The target is an archaeal JAB domain-containing protein, and the starting design is a 64-residue minibinder.

Target sequence: MSFRFKKELLEALCDACRQVYPNEFLALLGVKKDKGLVEEFVAVPAEFGRNFSSYRLDLLPIDSSIVGSIHSHPSASANPSIQDLKVFARGKVNLIIAFPFDLKTIKAFDNHGKELEIVME

Starting binder: MPKFTPKQKAPIIQQLLLLYKAAAERKDEKLAQYIIDAMERFMGLSKEEVEKKAKEVEEVVKNQ

Co-folded model of the target and the binder:
Amino acid sequence: MSFRFKKELLEALCDACRQVYPNEFLALLGVKKDKGLVEEFVAVPAEFGRNFSSYRLDLLPIDSSIVGSIHSHPSASANPSIQDLKVFARGKVNLIIAFPFDLKTIKAFDNHGKELEIVME
Amino acid sequence: MPKFTPKQKAPIIQQLLLLYKAAAERKDEKLAQYIIDAMERFMGLSKEEVEKKAKEVEEVVKNQ
């Protein structure tokens, strides 16, 4: 089973990653009426993907509209780190967009870090 | 309903404002619209409120 993604959403995410580079980009991924179609994102401070910030936003509730996360790697590798896997456990679908931040550099993972197919619309 | 607490919302709003200002400056209309949609849906802020807040942030920086 895989989530589908609006192509223009993935392009906007790539734009956002390029806009903040060399800083890390982090966002939560959302769905609307079609629960299998990722159509929105909420950019958040990158420290939310790390433990023990004053806000502890890695504990944000994942409800029916928030299904996962996306973050950028400043390197060309979209392979998840051990820390990334901790964040992935909170979502159903998780994206890494690697330098140079285009559609070809995106990988998707489930909550266990297993790679998923990306289906675009 | 997705629920961000007020303490969670403040830094998210600040991040979205910074992204919005930069996207608007670059005329990246698709990215800017995604940011406005997130502000409305998750932060409860209209486009008008976002633009007012973006101007206020710019004004504070310029004052010192």

The binder sits on the target through its first two helices. Helix 1 runs along target A43, V44, P45 and F48 and reaches target Q19. Helix 2 lies against the target helix bearing E8, L9, A12, D15 and A16, then continues over the strand from target E40 to V42. The binder's N-terminal loop touches target L28 and D63. Every structure here, and every gain, loss or lack of change in binding, is a computational estimate rather than a measurement.

## Step 1: A22S+L31G

Binder A22, in helix 1, rests against target Q19, while L31, in helix 2, covers target A12, D15 and A16. Once A22S+L31G is introduced, the design is predicted to become a far weaker binder. No reliable pose emerges. Glycine removes a nonpolar contact and tends to loosen helices, a plausible cause, though the serine may contribute.

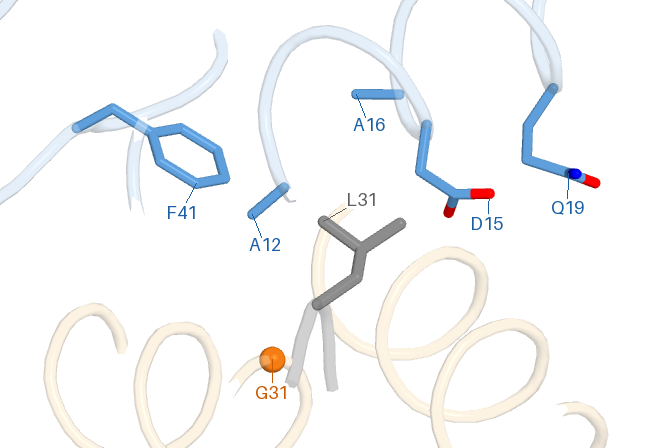
L31G near target A12, D15 and A16, with the old side chain in gray, the new residue in orange and target residues in blue. The close-ups each come from a single predicted structure, whose polar contacts are dashed; the discussion ignores those that don't recur across predictions.

## Step 2: K7W+Y34F

Binder K7, in helix 1, has no lasting target contact. Y34, in helix 2, lies against target E8, L9, A12 and F41 and hydrogen bonds to the L9 backbone. The computed effect on binding is strongly unfavorable. The variant has no well-defined placement, so we cannot tell whether the bulky tryptophan, the missing hydroxyl or their combination is responsible.

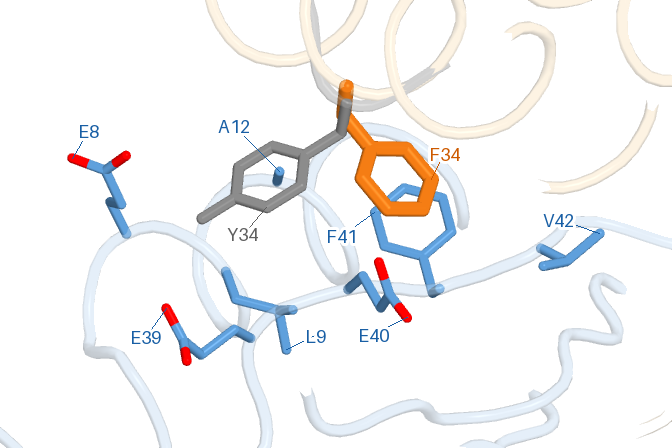
Y34F, overlaid on the parent's pose, near target E8, L9, A12 and F41.

## Step 3: I12T+K30R

Binder I12, in helix 1, nestles against target V44 and F48, and K30, in helix 2, grazes target E8. In the modelled complex, this variant binds much less favorably than the parent and finds no convincing pose. I suspect the threonine, which puts a smaller, polar group against a hydrophobic patch, whereas arginine keeps lysine's charge.

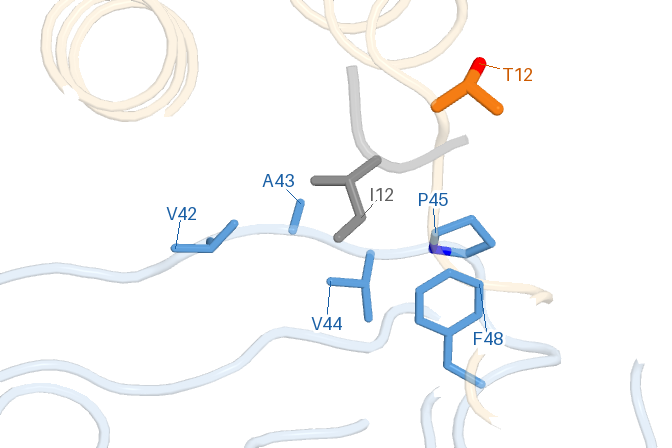
I12T, overlaid on the parent's pose, near target V44 and F48.

## Step 4: L18E+R41A

Binder L18, in helix 1, only brushes target Q19, while R41, in helix 2, lies along target E40 and forms a salt bridge with it. Predicted binding goes down sharply, and the pose becomes uncertain. Alanine cannot make the salt bridge, and the added glutamate may also be unwelcome near an acidic target surface.

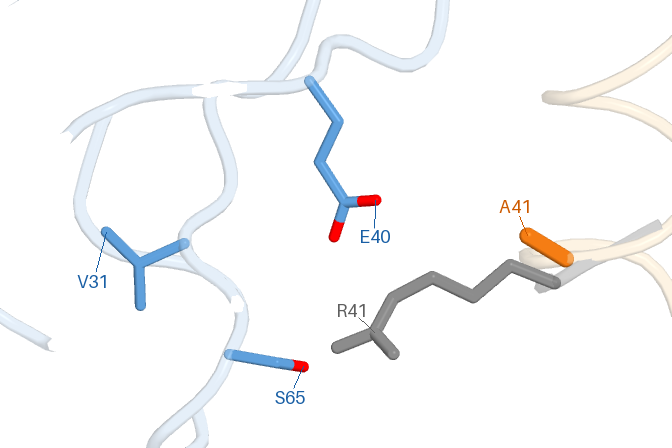
R41A, overlaid on the parent's pose, near target V31, E40 and S65.

## Step 5: Q15Y+D37N

Binder Q15, in helix 1, lies over target A43, V44 and P45, and D37, in helix 2, has no consistent partner. The pair is predicted to enhance affinity, and this variant becomes the parent. Y15 covers the same residues, probably suiting their nonpolar surface better with its ring. N37 hydrogen bonds to target E40, which an aspartate would tend to repel. Either could explain the gain, which comes even though binder P11 loses contact with target F48 and binder L31 with target A12.

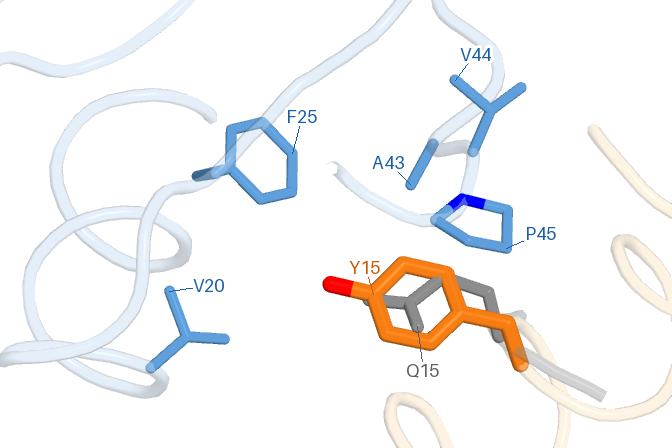
Q15Y near target A43, V44 and P45.

## Step 6: L19D+Y34Q

Binder L19, in helix 1, makes a backbone hydrogen bond with target Q19, and Y34 still sits against target E8, L9, A12 and F41. With both substitutions in place, the design is expected to bind far more weakly. It has no dependable pose. Glutamine gives up the ring's broad packing surface, and aspartate is a poor helix former that replaces a hydrophobic side chain with a charge, so both are suspects.

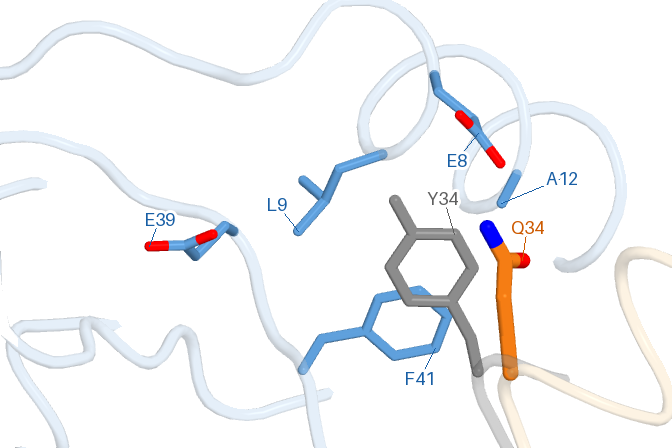
Y34Q, overlaid on the parent's pose, near target L9, A12 and F41.

## Step 7: Q8N+R41I

Binder Q8, in helix 1, lightly touches target F48 and L59, and R41 pairs with target E40. The predicted effect is heavily unfavorable, with no clear docking position. Like alanine, isoleucine cannot form the salt bridge. That points to a need for the charge, although neither R41 substitution is tested alone.

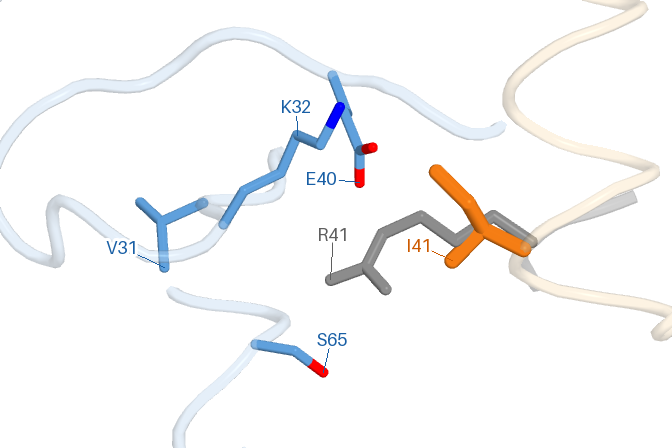
R41I, overlaid on the parent's pose, near target V31, K32 and E40.

## Step 8: L16F+A38V

Binder L16, in helix 1, contacts target A43, and A38, in helix 2, contacts target V42. The variant is modelled as binding far less favorably than the parent, and its placement is unresolved. Both substitutions add bulk against adjacent residues of one target strand, so crowding is a reasonable guess.

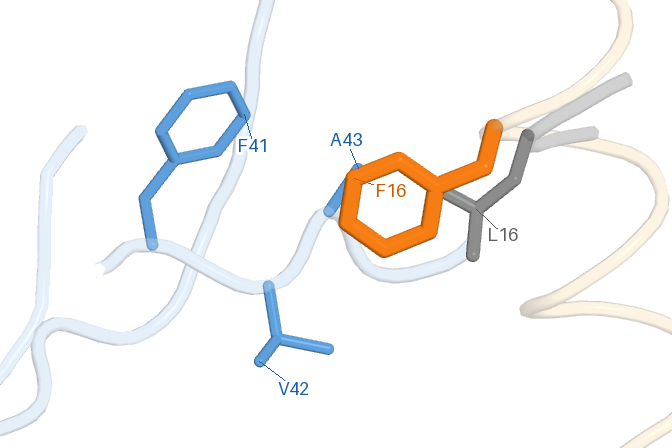
L16F near target F41, V42 and A43.

## Step 9: M1L+F4Y

In the binder's N-terminal loop, M1 touches target D63, and F4 tucks against target L28, V42, P61 and I66. Computed binding goes down, though less drastically than in step 8. L1 keeps no regular contact, and Y4 leaves the phenylalanine's partners for target L59. The hydroxyl may be poorly tolerated in that hydrophobic site, but the lost M1 contact could also matter.

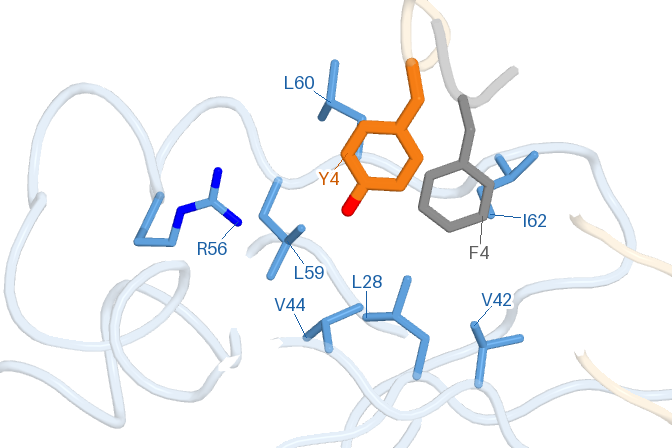
F4Y near target L28, V42 and L59.

## Step 10: K30Q+F42D

In helix 2, binder K30 now rests on target E8, and F42 lies against target E40, V42 and I66. The pair is predicted to reduce affinity severely, and the binder adopts a different pose. Q30 skims target R56 and L59, while D42 meets target F41 and V42 and hydrogen bonds to the A43 backbone. A carboxylate probably fits badly in the original site, between nonpolar residues and an acid, though losing the lysine's charge may add to the cost.

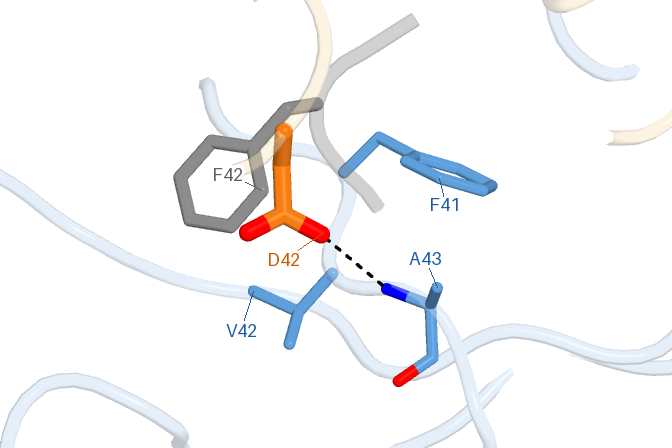
F42D near target F41, V42 and A43, with the parent overlaid on the variant's pose.

## Step 11: K30R+F42Y

The same binder positions change, with K30 starting against target E8 and F42 against target E40, V42 and I66. Once these substitutions are introduced, predicted binding is neither tighter nor weaker, so the parent stays. R30 contacts target E11 and A12 and forms salt bridges with E11 and D15. Y42 keeps target V42 and I66 and hydrogen bonds to E40, and binder P2 picks up target I66. The new polar bonds may only repay the cost of shedding water. Arginine's acceptance here strengthens the case against I12T in step 3.

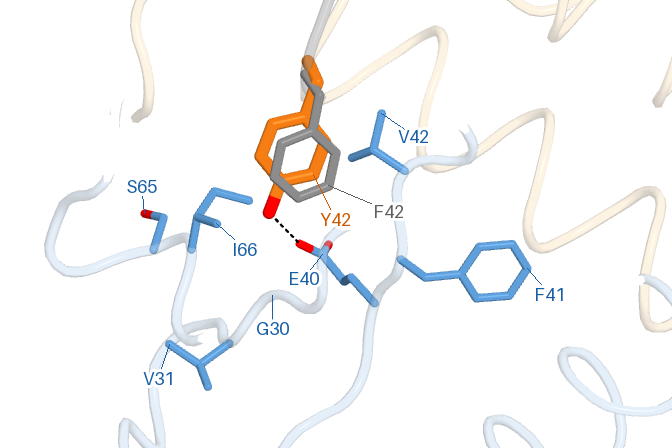
F42Y near target E40, V42 and I66.

## Step 12: F4T+Y34K

Binder F4 sits among target L28, V42, P61 and I66, and Y34 against target E8, L9, A12 and F41. The computed effect is very unfavorable, and no trustworthy pose remains. Aromatic rings disappear from two separate, largely nonpolar sites, and either loss could be enough.

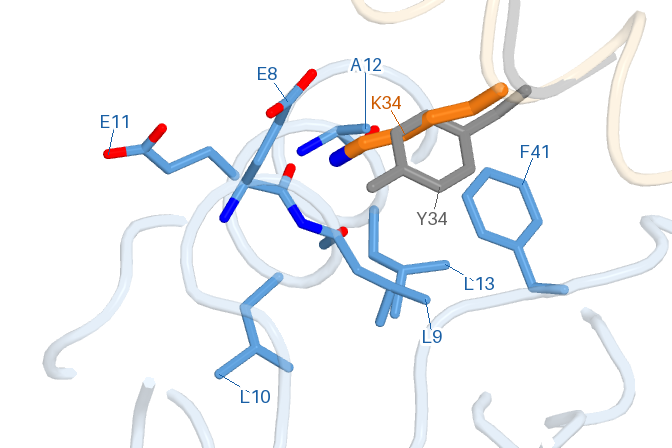
Y34K, overlaid on the parent's pose, near target E8, L9, A12 and F41.

## Step 13: P2L+P11F

Binder P2, in the N-terminal loop, just reaches target P61, and P11, in helix 1, makes glancing contact with target P45 and F48. In the model, the variant binds about as favorably as the parent and is not carried forward. L2 settles on target I66 and F11 on target P45 and F48, but binder F4 loses target L28, which may offset the extra packing.

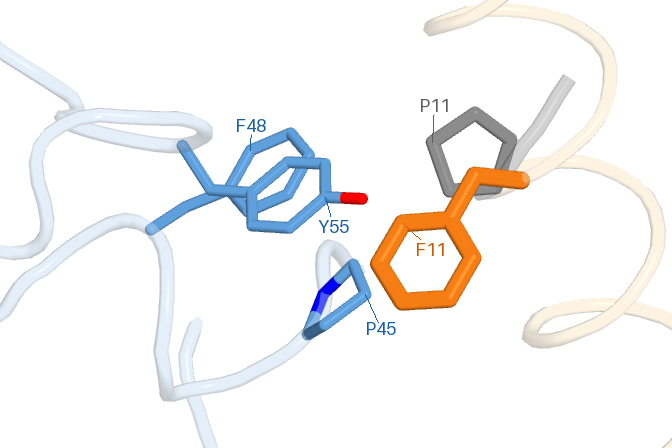
P11F near target P45, F48 and Y55.

## Step 14: M1Q+A22K

Binder M1 touches target D63, and A22 touches target Q19. Predicted binding stays put, as does the parent. Q1 makes a backbone hydrogen bond with target D63, and K22 still leans on target Q19. Binder P11 and L31 regain target F48 and A12, respectively. Both substituted positions seem peripheral enough to accept long polar side chains.

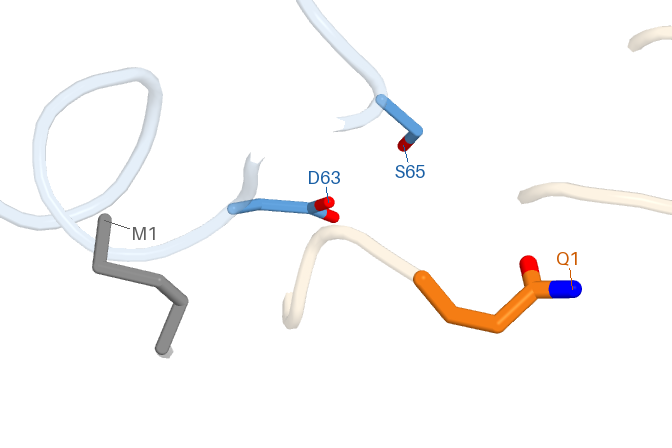
M1Q near target D63 and S65, with the parent overlaid on the variant's pose.

## Step 15: Y34F+A54V

Binder Y34 contacts target E8, L9, A12 and F41, with its hydrogen bond to the L9 backbone, while A54, in helix 3, has no stable target contact. This pair is computed to enhance affinity and gives the new parent. F34 keeps the packing without the hydrogen bond, and V54 stays clear of the target. Binder P11 regains target F48, and binder D28 stops pressing on the like-charged target D15, though it remains nearby.

The ring therefore seems to matter more than the hydroxyl, but the gain cannot be assigned to either substitution. The loss in step 2, which also included Y34F, may reflect K7W or the different parent.

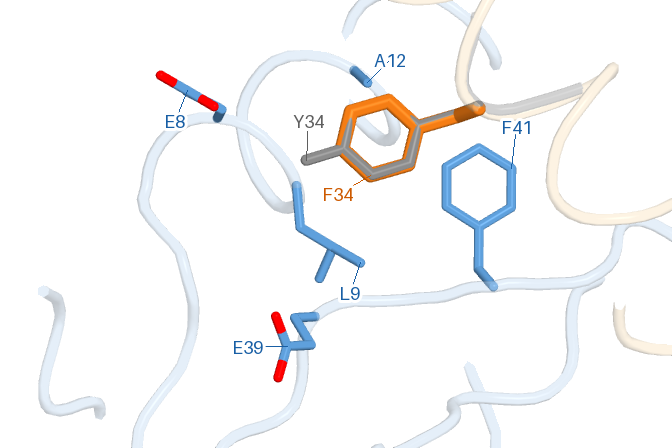
Y34F near target E8, L9, A12 and F41.

## Step 16: A10E+L18K

Binder A10 and L18, both in helix 1, have no persistent target contacts in this parent. With A10E+L18K, the design is predicted to bind about equally well, and the parent is kept. Neither new side chain engages the target, so both probably face solvent.

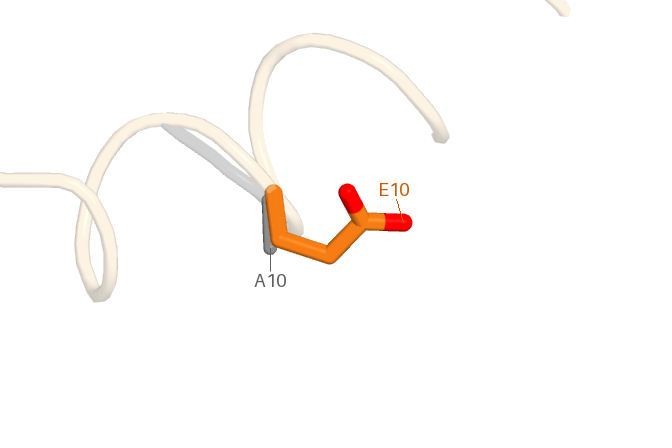
A10E, with no target residue close enough to be drawn.

## The resulting design

The best design is the one from step 15, carrying Q15Y+Y34F+D37N+A54V. It is predicted to bind better than the start, with a confidently modelled interface.

Final binder: MPKFTPKQKAPIIQYLLLLYKAAAERKDEKLAQFIINAMERFMGLSKEEVEKKVKEVEEVVKNQ

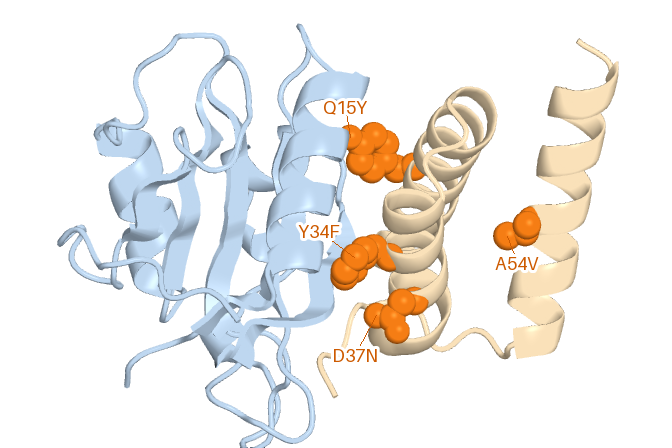
The final complex, with the target in pale blue, the binder in pale orange and the side chains that differ from the start as orange spheres.

## What this target wants

Since substitutions come in pairs, preferences at single positions are inferences. The predictions favor a hydrophobic core of binder F4 against target L28 and I66, I12 against target V44 and F48, and L31 against target D15 and A16. They also favor aromatic rings at binder 15 over target A43 to P45, at 34 against target L9, A12 and F41, and at 42 against target V42 and I66. Around target E40, they favor arginine at binder 41 and a neutral hydrogen-bonding side chain at 37.

The modelled results argue against small or polar replacements for those core residues, a hydroxyl on binder F4, extra bulk at binder 16 and 38 together, and aspartate at binder 19 or 42. Binder positions 1, 2, 10, 11, 18 and 22 accept some changes, but without a predicted gain.